The target is a bacterial nucleoside deaminase: MDGIATQHQKHMATALALAEESLQAGGGPFGAVIVKNNRVIGRGNNRVTLDNDPTAHAEMVAIRRACRAMNDFQLADCIIYVNCEPCPMCLAALYWAGVTAIFFAADRNDAAAIGFADNLIYQELARSPTERRIPMHQLMRTEALHGFRLWDELEDKIPY

The starting design was a 64-residue minibinder: MTIIEEFEERVREIFDKYGVDEGEYEFFLQIELDMFIEDYAPNPTRKQLEFTLALVDAITELAQ

Modelled complex:
């Protein structure tokens, strides 16, 4: 009962319960919890269709709640438990947050089998920017770099 | 009493049951209240209340 593996399993069980609750609310079957010092500081389920927010994956909801609770933009020393392997968006967000570990249950192939495939995103990230399906156009680079110079010269900035 | 008021009262009962530390009691209570409101307001159902209380009970027990 008190072992470290038991604690991971219990936090995962919480994420699984959130995923099932999301189904009852009309969302996708995804849930996530963020833990610091064995305490849940944020949790979420999928709210994409409920909030009309394409980024409102369970991980994103949990990250935002945990950061608000901690009054911090970093989640150092935090572990996330999510019922499904994070998609590329959520994985990148977890890297920005600086979590120390990710526990997942179902993998991306399991998600793809029920209609949540992220394979296109992985393929697009591997392509040259000029070959992607969403066109990208560079504009006003020189003007934009002025702001970067101002940032670089600041002495009291908060790096991240 | 509204469902949201009942939620707060019953979360306090759970925290008291497991002896949640005085120094972090109100912090975690506010987290739970905020998430419940964000998920279910303005019209939470009794099923949503009972689901969330079961979840809070389990995670509070685990944290102690």

The site ran across the target's strand residues Arg39 to Arg43, with helical patches around Thr14 to Glu21 and Arg65 to Met70. It mixed arginines with small and nonpolar residues, and the binder faced it mainly with its second and third helices. All structures and outcomes here are model predictions, not experimental measurements.

## Round 1: positions 24 and 63

E24P+A63L, applied to the starting design, yielded a far looser predicted binder. The binder's loop residue Glu24 had formed a salt bridge with target Arg39, and Ala63, in its third helix, had rested against the same arginine. The variant could not be placed reliably on the target. Proline removes the charge and restricts the backbone, while leucine adds bulk, so either could have been responsible.

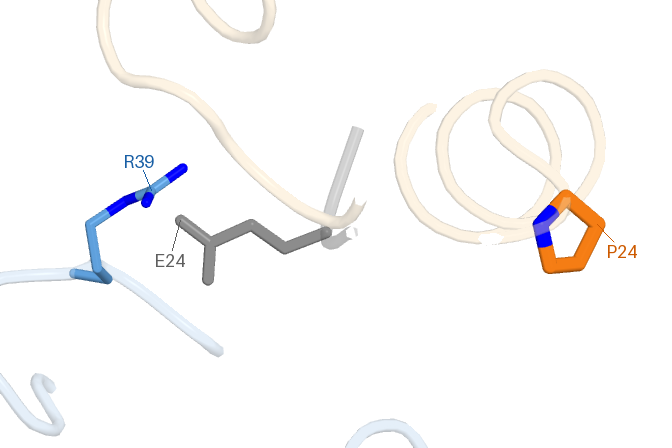
E24P laid onto the earlier design's pose near target Arg39, with the old side chain gray, the new one orange and target residues blue. Dashes in these pictures mark polar contacts in a single prediction; the description keeps to bonds found in a majority of the models.

## Round 2: position 38

With E38D, the binder was predicted to bind much as before. Glu38, in its second helix, formed salt bridges with target Arg65 and Arg68, and the shorter aspartate kept both. Either acid apparently had enough reach, and the starting design remained the running best.

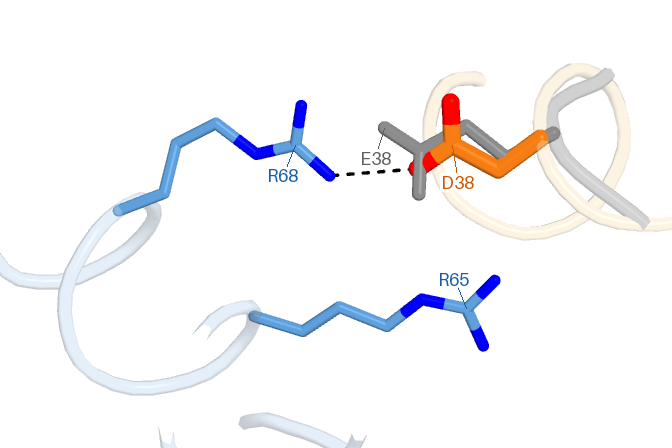
E38D with target Arg65 and Arg68.

## Round 3: position 28

With F28Q, predicted binding went down. The binder's Phe28, in the second helix, had lain against target Arg39, whereas glutamine only grazed Arg39 and Val40. An aromatic ring offers a broad, flat face to an arginine side chain, which a flexible amide probably could not match.

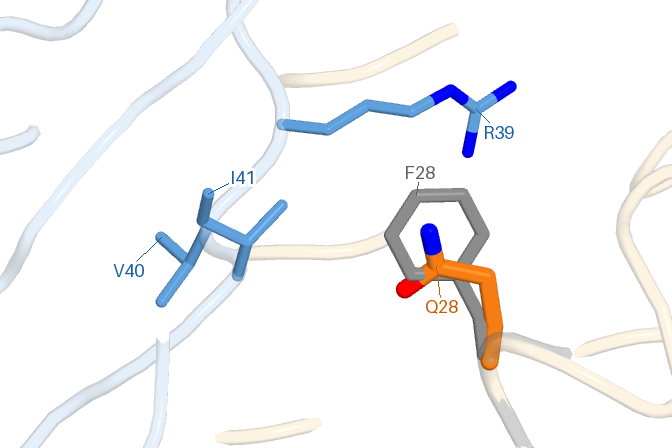
F28Q with target Arg39, Val40 and Ile41.

## Round 4: position 51

With F51V installed, the design was computed to be a far inferior binder. Its third-helix Phe51 had covered target Ala17 and Glu21, but valine hardly reached Glu21. Elsewhere, binder Phe28 picked up target Ile41 and binder Ile59 picked up Arg43, while binder Met35 lost Gly42. Valine seemed too short to fill the ring's space.

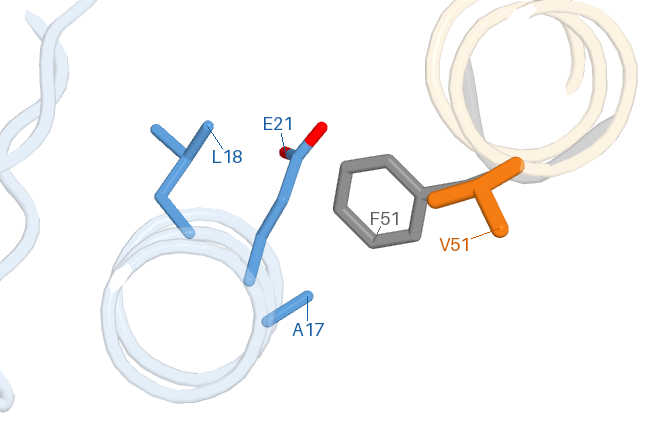
F51V with target Ala17, Leu18 and Glu21.

## Round 5: position 64

Q64D yielded a binder whose predicted affinity was about that of the running best. The binder's terminal Gln64 only brushed target Arg39, and aspartate made no lasting contact. An acid near an arginine looks attractive, but a loose chain end may not hold it in place.

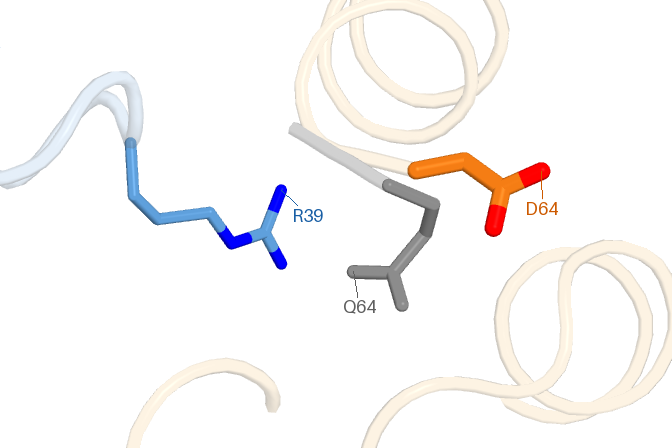
Q64D near target Arg39.

## Round 6: positions 31 and 39

With I31L+D39S, the binder was expected to bind more avidly, and it became the running best. Both changes lay in its second helix. Ile31 had touched target Ala69, while the differently branched leucine met Ile41. Binder Asp39 had formed salt bridges with target Arg47 and Arg65; serine instead made a hydrogen bond to Arg65 and a backbone hydrogen bond to Arg47.

Leucine generally suits helices better than isoleucine, and serine costs less to strip of water than aspartate. Either might have helped, but neither was tested alone.

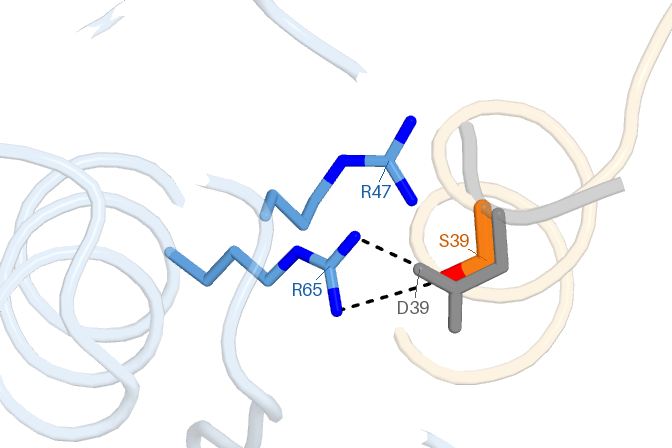
D39S with target Arg47 and Arg65.

## Round 7: position 27

Predicted binding fell with F27L. The second-helix Phe27 had sat against target Ala69, which leucine scarcely touched. Binder Leu31 gained contact with Ala69, but binder Glu24 lost its salt bridge to target Arg39, and binder Glu38 no longer lay against Arg65. The larger ring may have helped seat this whole stretch.

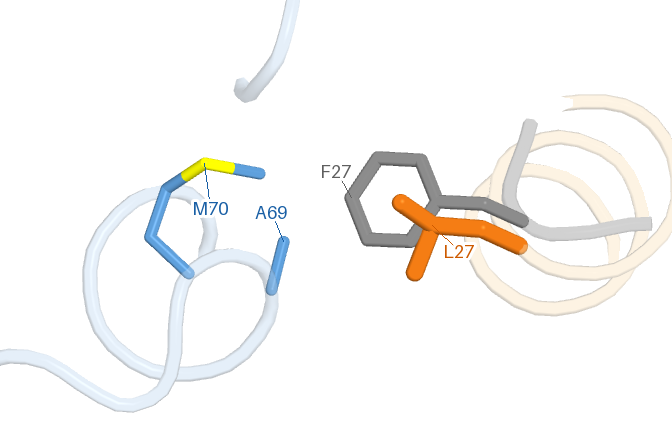
F27L with target Ala69 and Met70.

## Round 8: position 59

With I59G installed, the model predicted a superior binder, which became the running best and carried I31L+D39S with it. The third-helix Ile59 had contacted target Thr14 and Val40, and glycine made no steady contact at all. However, binder Phe27 gained target Met70, and binder Leu31 gained Ala69.

Glycine usually destabilizes a helix, so this was surprising. Perhaps removing the bulky side chain let the second helix settle more closely against the target.

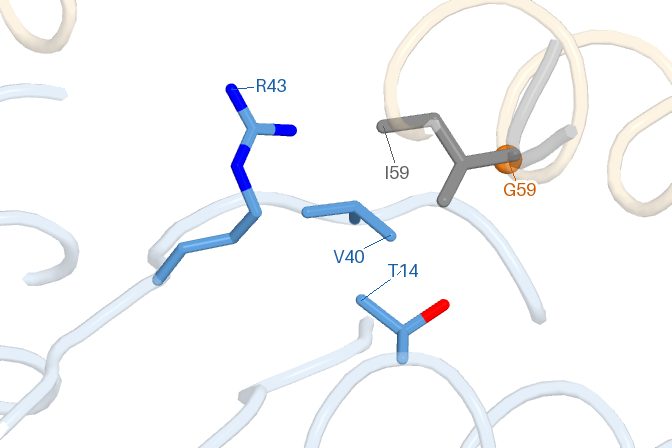
I59G with target Thr14, Val40 and Arg43.

## Round 9: positions 47 and 63

K47F+A63V, both in the third helix, gave a looser predicted binder. Phe47 made fuller contact with target Gln24 than the binder's lysine had, and Val63 leaned on target Arg39 as alanine had. These contacts did not explain the decline, and the two changes could not be separated.

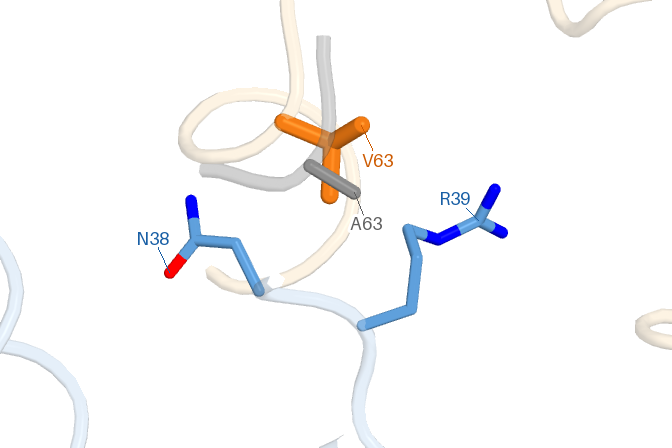
A63V with target Asn38 and Arg39.

## Round 10: position 38

With E38D, now made on the I31L+D39S+I59G design, the binder was expected to hold on about as well as before. Asp38 kept the glutamate's packing and salt bridge with target Arg65 but lost the bridge to Arg68. That link therefore seemed dispensable, and the running best kept its glutamate.

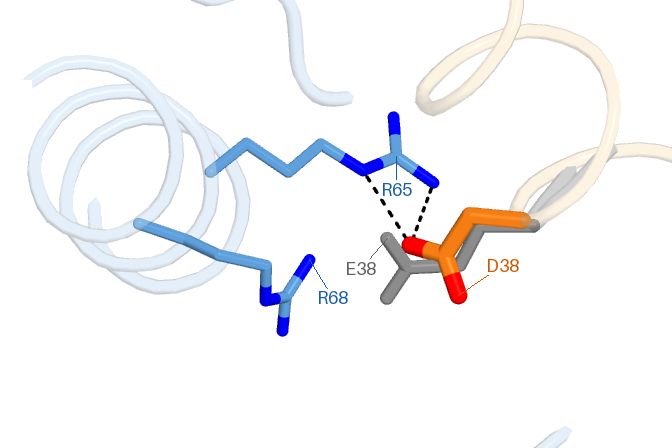
E38D beside target Arg65 and Arg68.

## Round 11: position 20

With V20I, computed binding stayed put. Valine and isoleucine at this binder loop position both only skimmed target Arg39. The extra carbon apparently found nothing useful to cover, and the change was not kept.

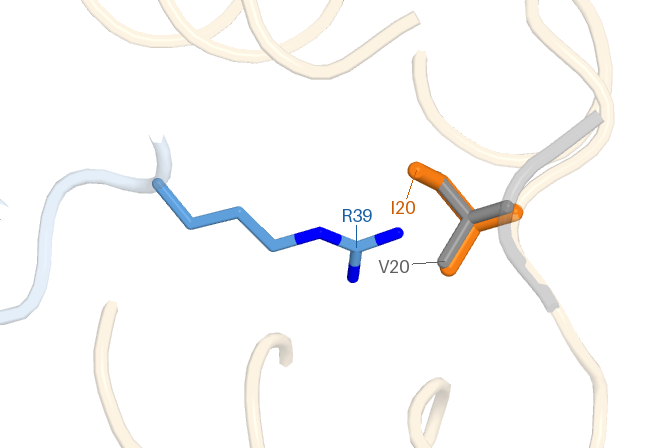
V20I near target Arg39.

## Round 12: positions 28 and 40

With F28E+Y40Q installed, the design was modelled as a far inferior binder. Two second-helix rings went at once: Phe28, against target Arg39, and Tyr40, which lay against target Glu21 and hydrogen bonded to it. No trustworthy binding arrangement emerged. Losing Phe28 had already proved costly in round 3, but Tyr40's share remained unknown.

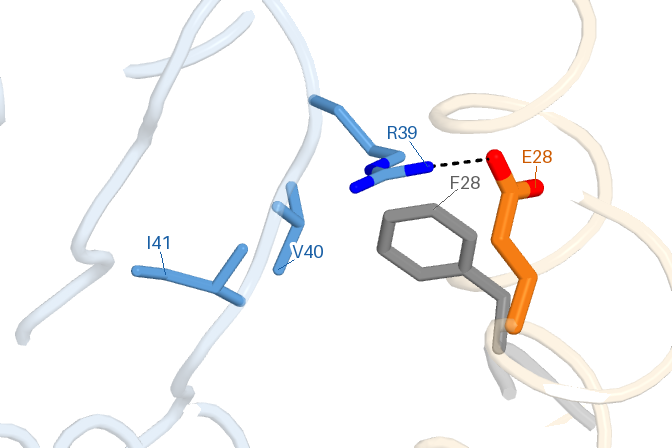
F28E with target Arg39, Val40 and Ile41.

## Round 13: position 63

A63Y yielded a binder predicted to be roughly equivalent to the running best, and was not carried forward. Tyrosine kept alanine's contact with target Arg39 and added a hydrogen bond to it. An exposed hydrogen bond competes with water, which may be why it brought so little. The result also suggested that bulk alone at position 63 did not explain rounds 1 and 9.

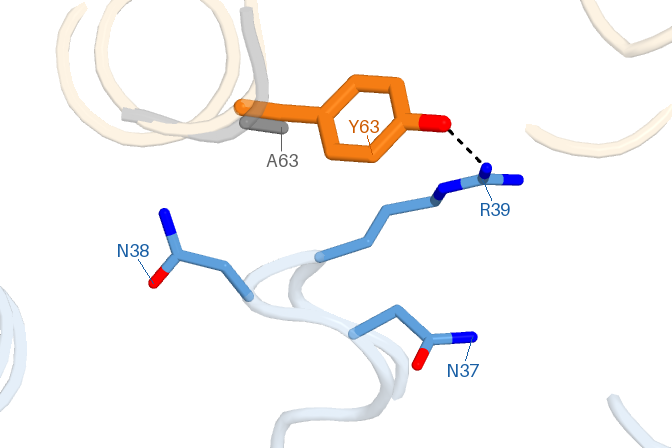
A63Y with target Asn37, Asn38 and Arg39.

## Round 14: position 60

With T60Y, the binder was predicted to bind less avidly. Threonine and tyrosine at this third-helix position both made only glancing contact with target Arg39, but binder Ala63 lost its contact with that arginine. The ring may have disturbed the end of the helix without gaining a foothold of its own.

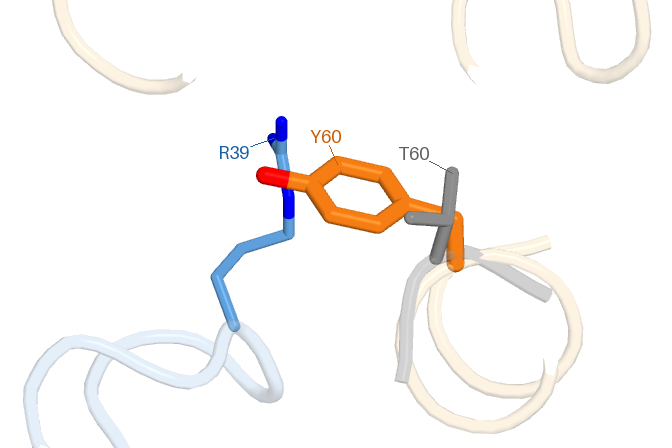
T60Y near target Arg39.

## Round 15: positions 28 and 35

Predicted binding dropped sharply with F28Y+M35V. Binder Tyr28 still lay against target Arg39. Met35, in the middle of the second helix, had spanned target Gly42, Arg43 and Arg65, whereas valine reached only Arg65. Binder Glu38 also stopped packing against Arg65. The short valine looked the likelier cause, although tyrosine's added hydroxyl could not be cleared.

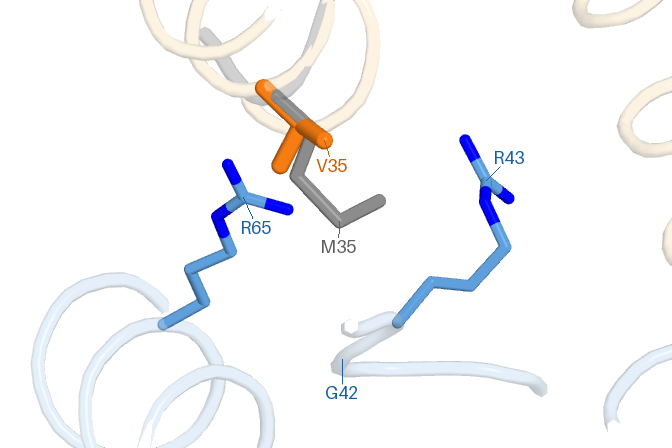
M35V with target Gly42, Arg43 and Arg65.

## Round 16: positions 28 and 51

With F28H+F51M installed, the binder came out far inferior in the prediction. Its His28 kept contact with target Arg39. Phe51 had by now covered target Ala17, Leu18 and Glu21, but methionine retained only Glu21, and binder Leu31 lost target Ala69. The uncovered nonpolar patch echoed round 4, though the smaller, more polar histidine may also have contributed.

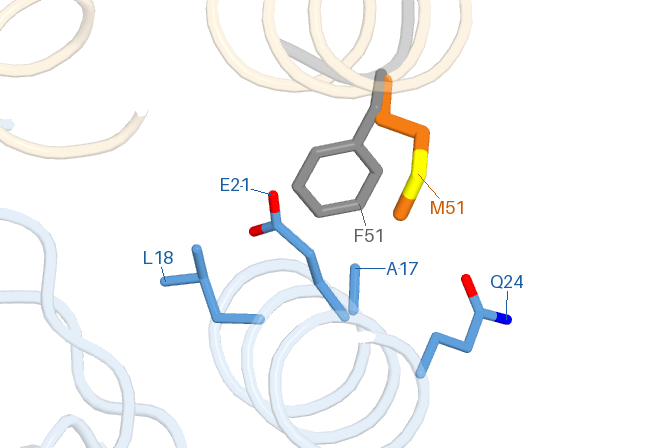
F51M with target Ala17, Leu18, Glu21 and Gln24.

## Round 17: position 35

M35Y gave about the same predicted affinity as the running best, and was not adopted. Tyrosine kept methionine's contacts with target Arg43 and Arg65 but lost Gly42, while binder Leu55 gained Arg43. Set beside round 15, this suggested that reaching both arginines mattered more than the exact side chain.

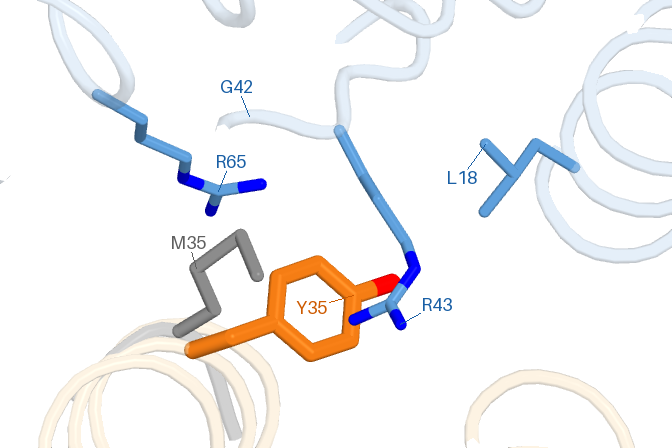
M35Y with target Leu18, Gly42, Arg43 and Arg65.

## Round 18: positions 15 and 51

With F15R+F51M, the binder was expected to bind far less avidly. Its first-helix Phe15 had just brushed target Arg39, and arginine there made no stable contact. Met51 again gave up target Ala17 and Leu18, and binder Leu31 again lost Ala69. The repeated pattern pointed toward F51M, but that change was never isolated, and replacing Phe15 could have unsettled the binder's own fold.

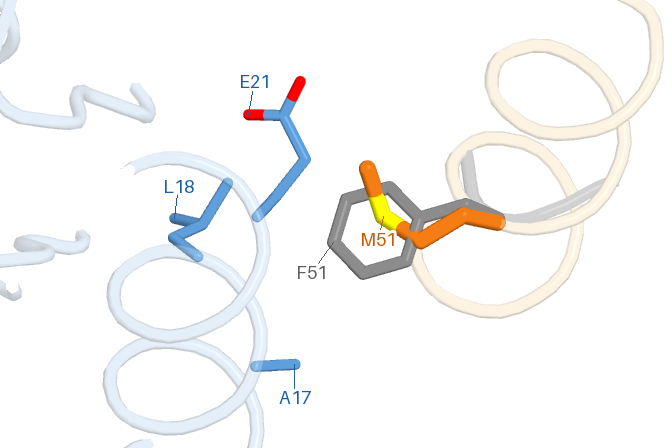
F51M with target Ala17, Leu18 and Glu21.

## What this target wants

The best design overall was I31L+D39S+I59G, from round 8. It had a confidently modelled interface and was predicted to bind better than the start.

Its sequence was: MTIIEEFEERVREIFDKYGVDEGEYEFFLQLELDMFIESYAPNPTRKQLEFTLALVDAGTELAQ

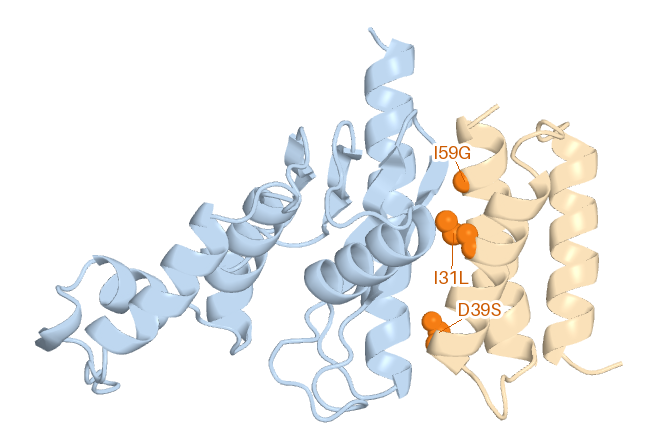
The final complex, with the target pale blue, the binder pale orange and the side chains that differ from the start shown as orange spheres.

The predictions favored large aromatic side chains on the binder: Phe51 over target Ala17, Leu18 and Glu21, Phe28 against Arg39, and Phe27 against Ala69 and Met70. Binder position 35 did equally well with methionine or tyrosine, both long enough to reach target Arg43 and Arg65. Leucine at 31, against target Ile41 and Ala69, and serine at 39, bonded to target Arg65, were favored as a pair. Position 38 accepted either acid beside Arg65, and position 59 did better with glycine than isoleucine.

Other binder contacts were never tested individually. Glu32 paired with target Arg43, Tyr40 bonded to Glu21, Leu55 covered Thr14 and Leu18, and Leu62 met Lys10 and His11, with a backbone hydrogen bond to Asn38.

The predictions argued against smaller side chains in place of the binder's rings at 27, 28 and 51, and against tyrosine at 60. Single changes at the binder's rim, at 20, 63 and 64, made little difference. Above all, they favored keeping the target's nonpolar patches and arginine side chains well covered, with room for the binder's helices to sit close.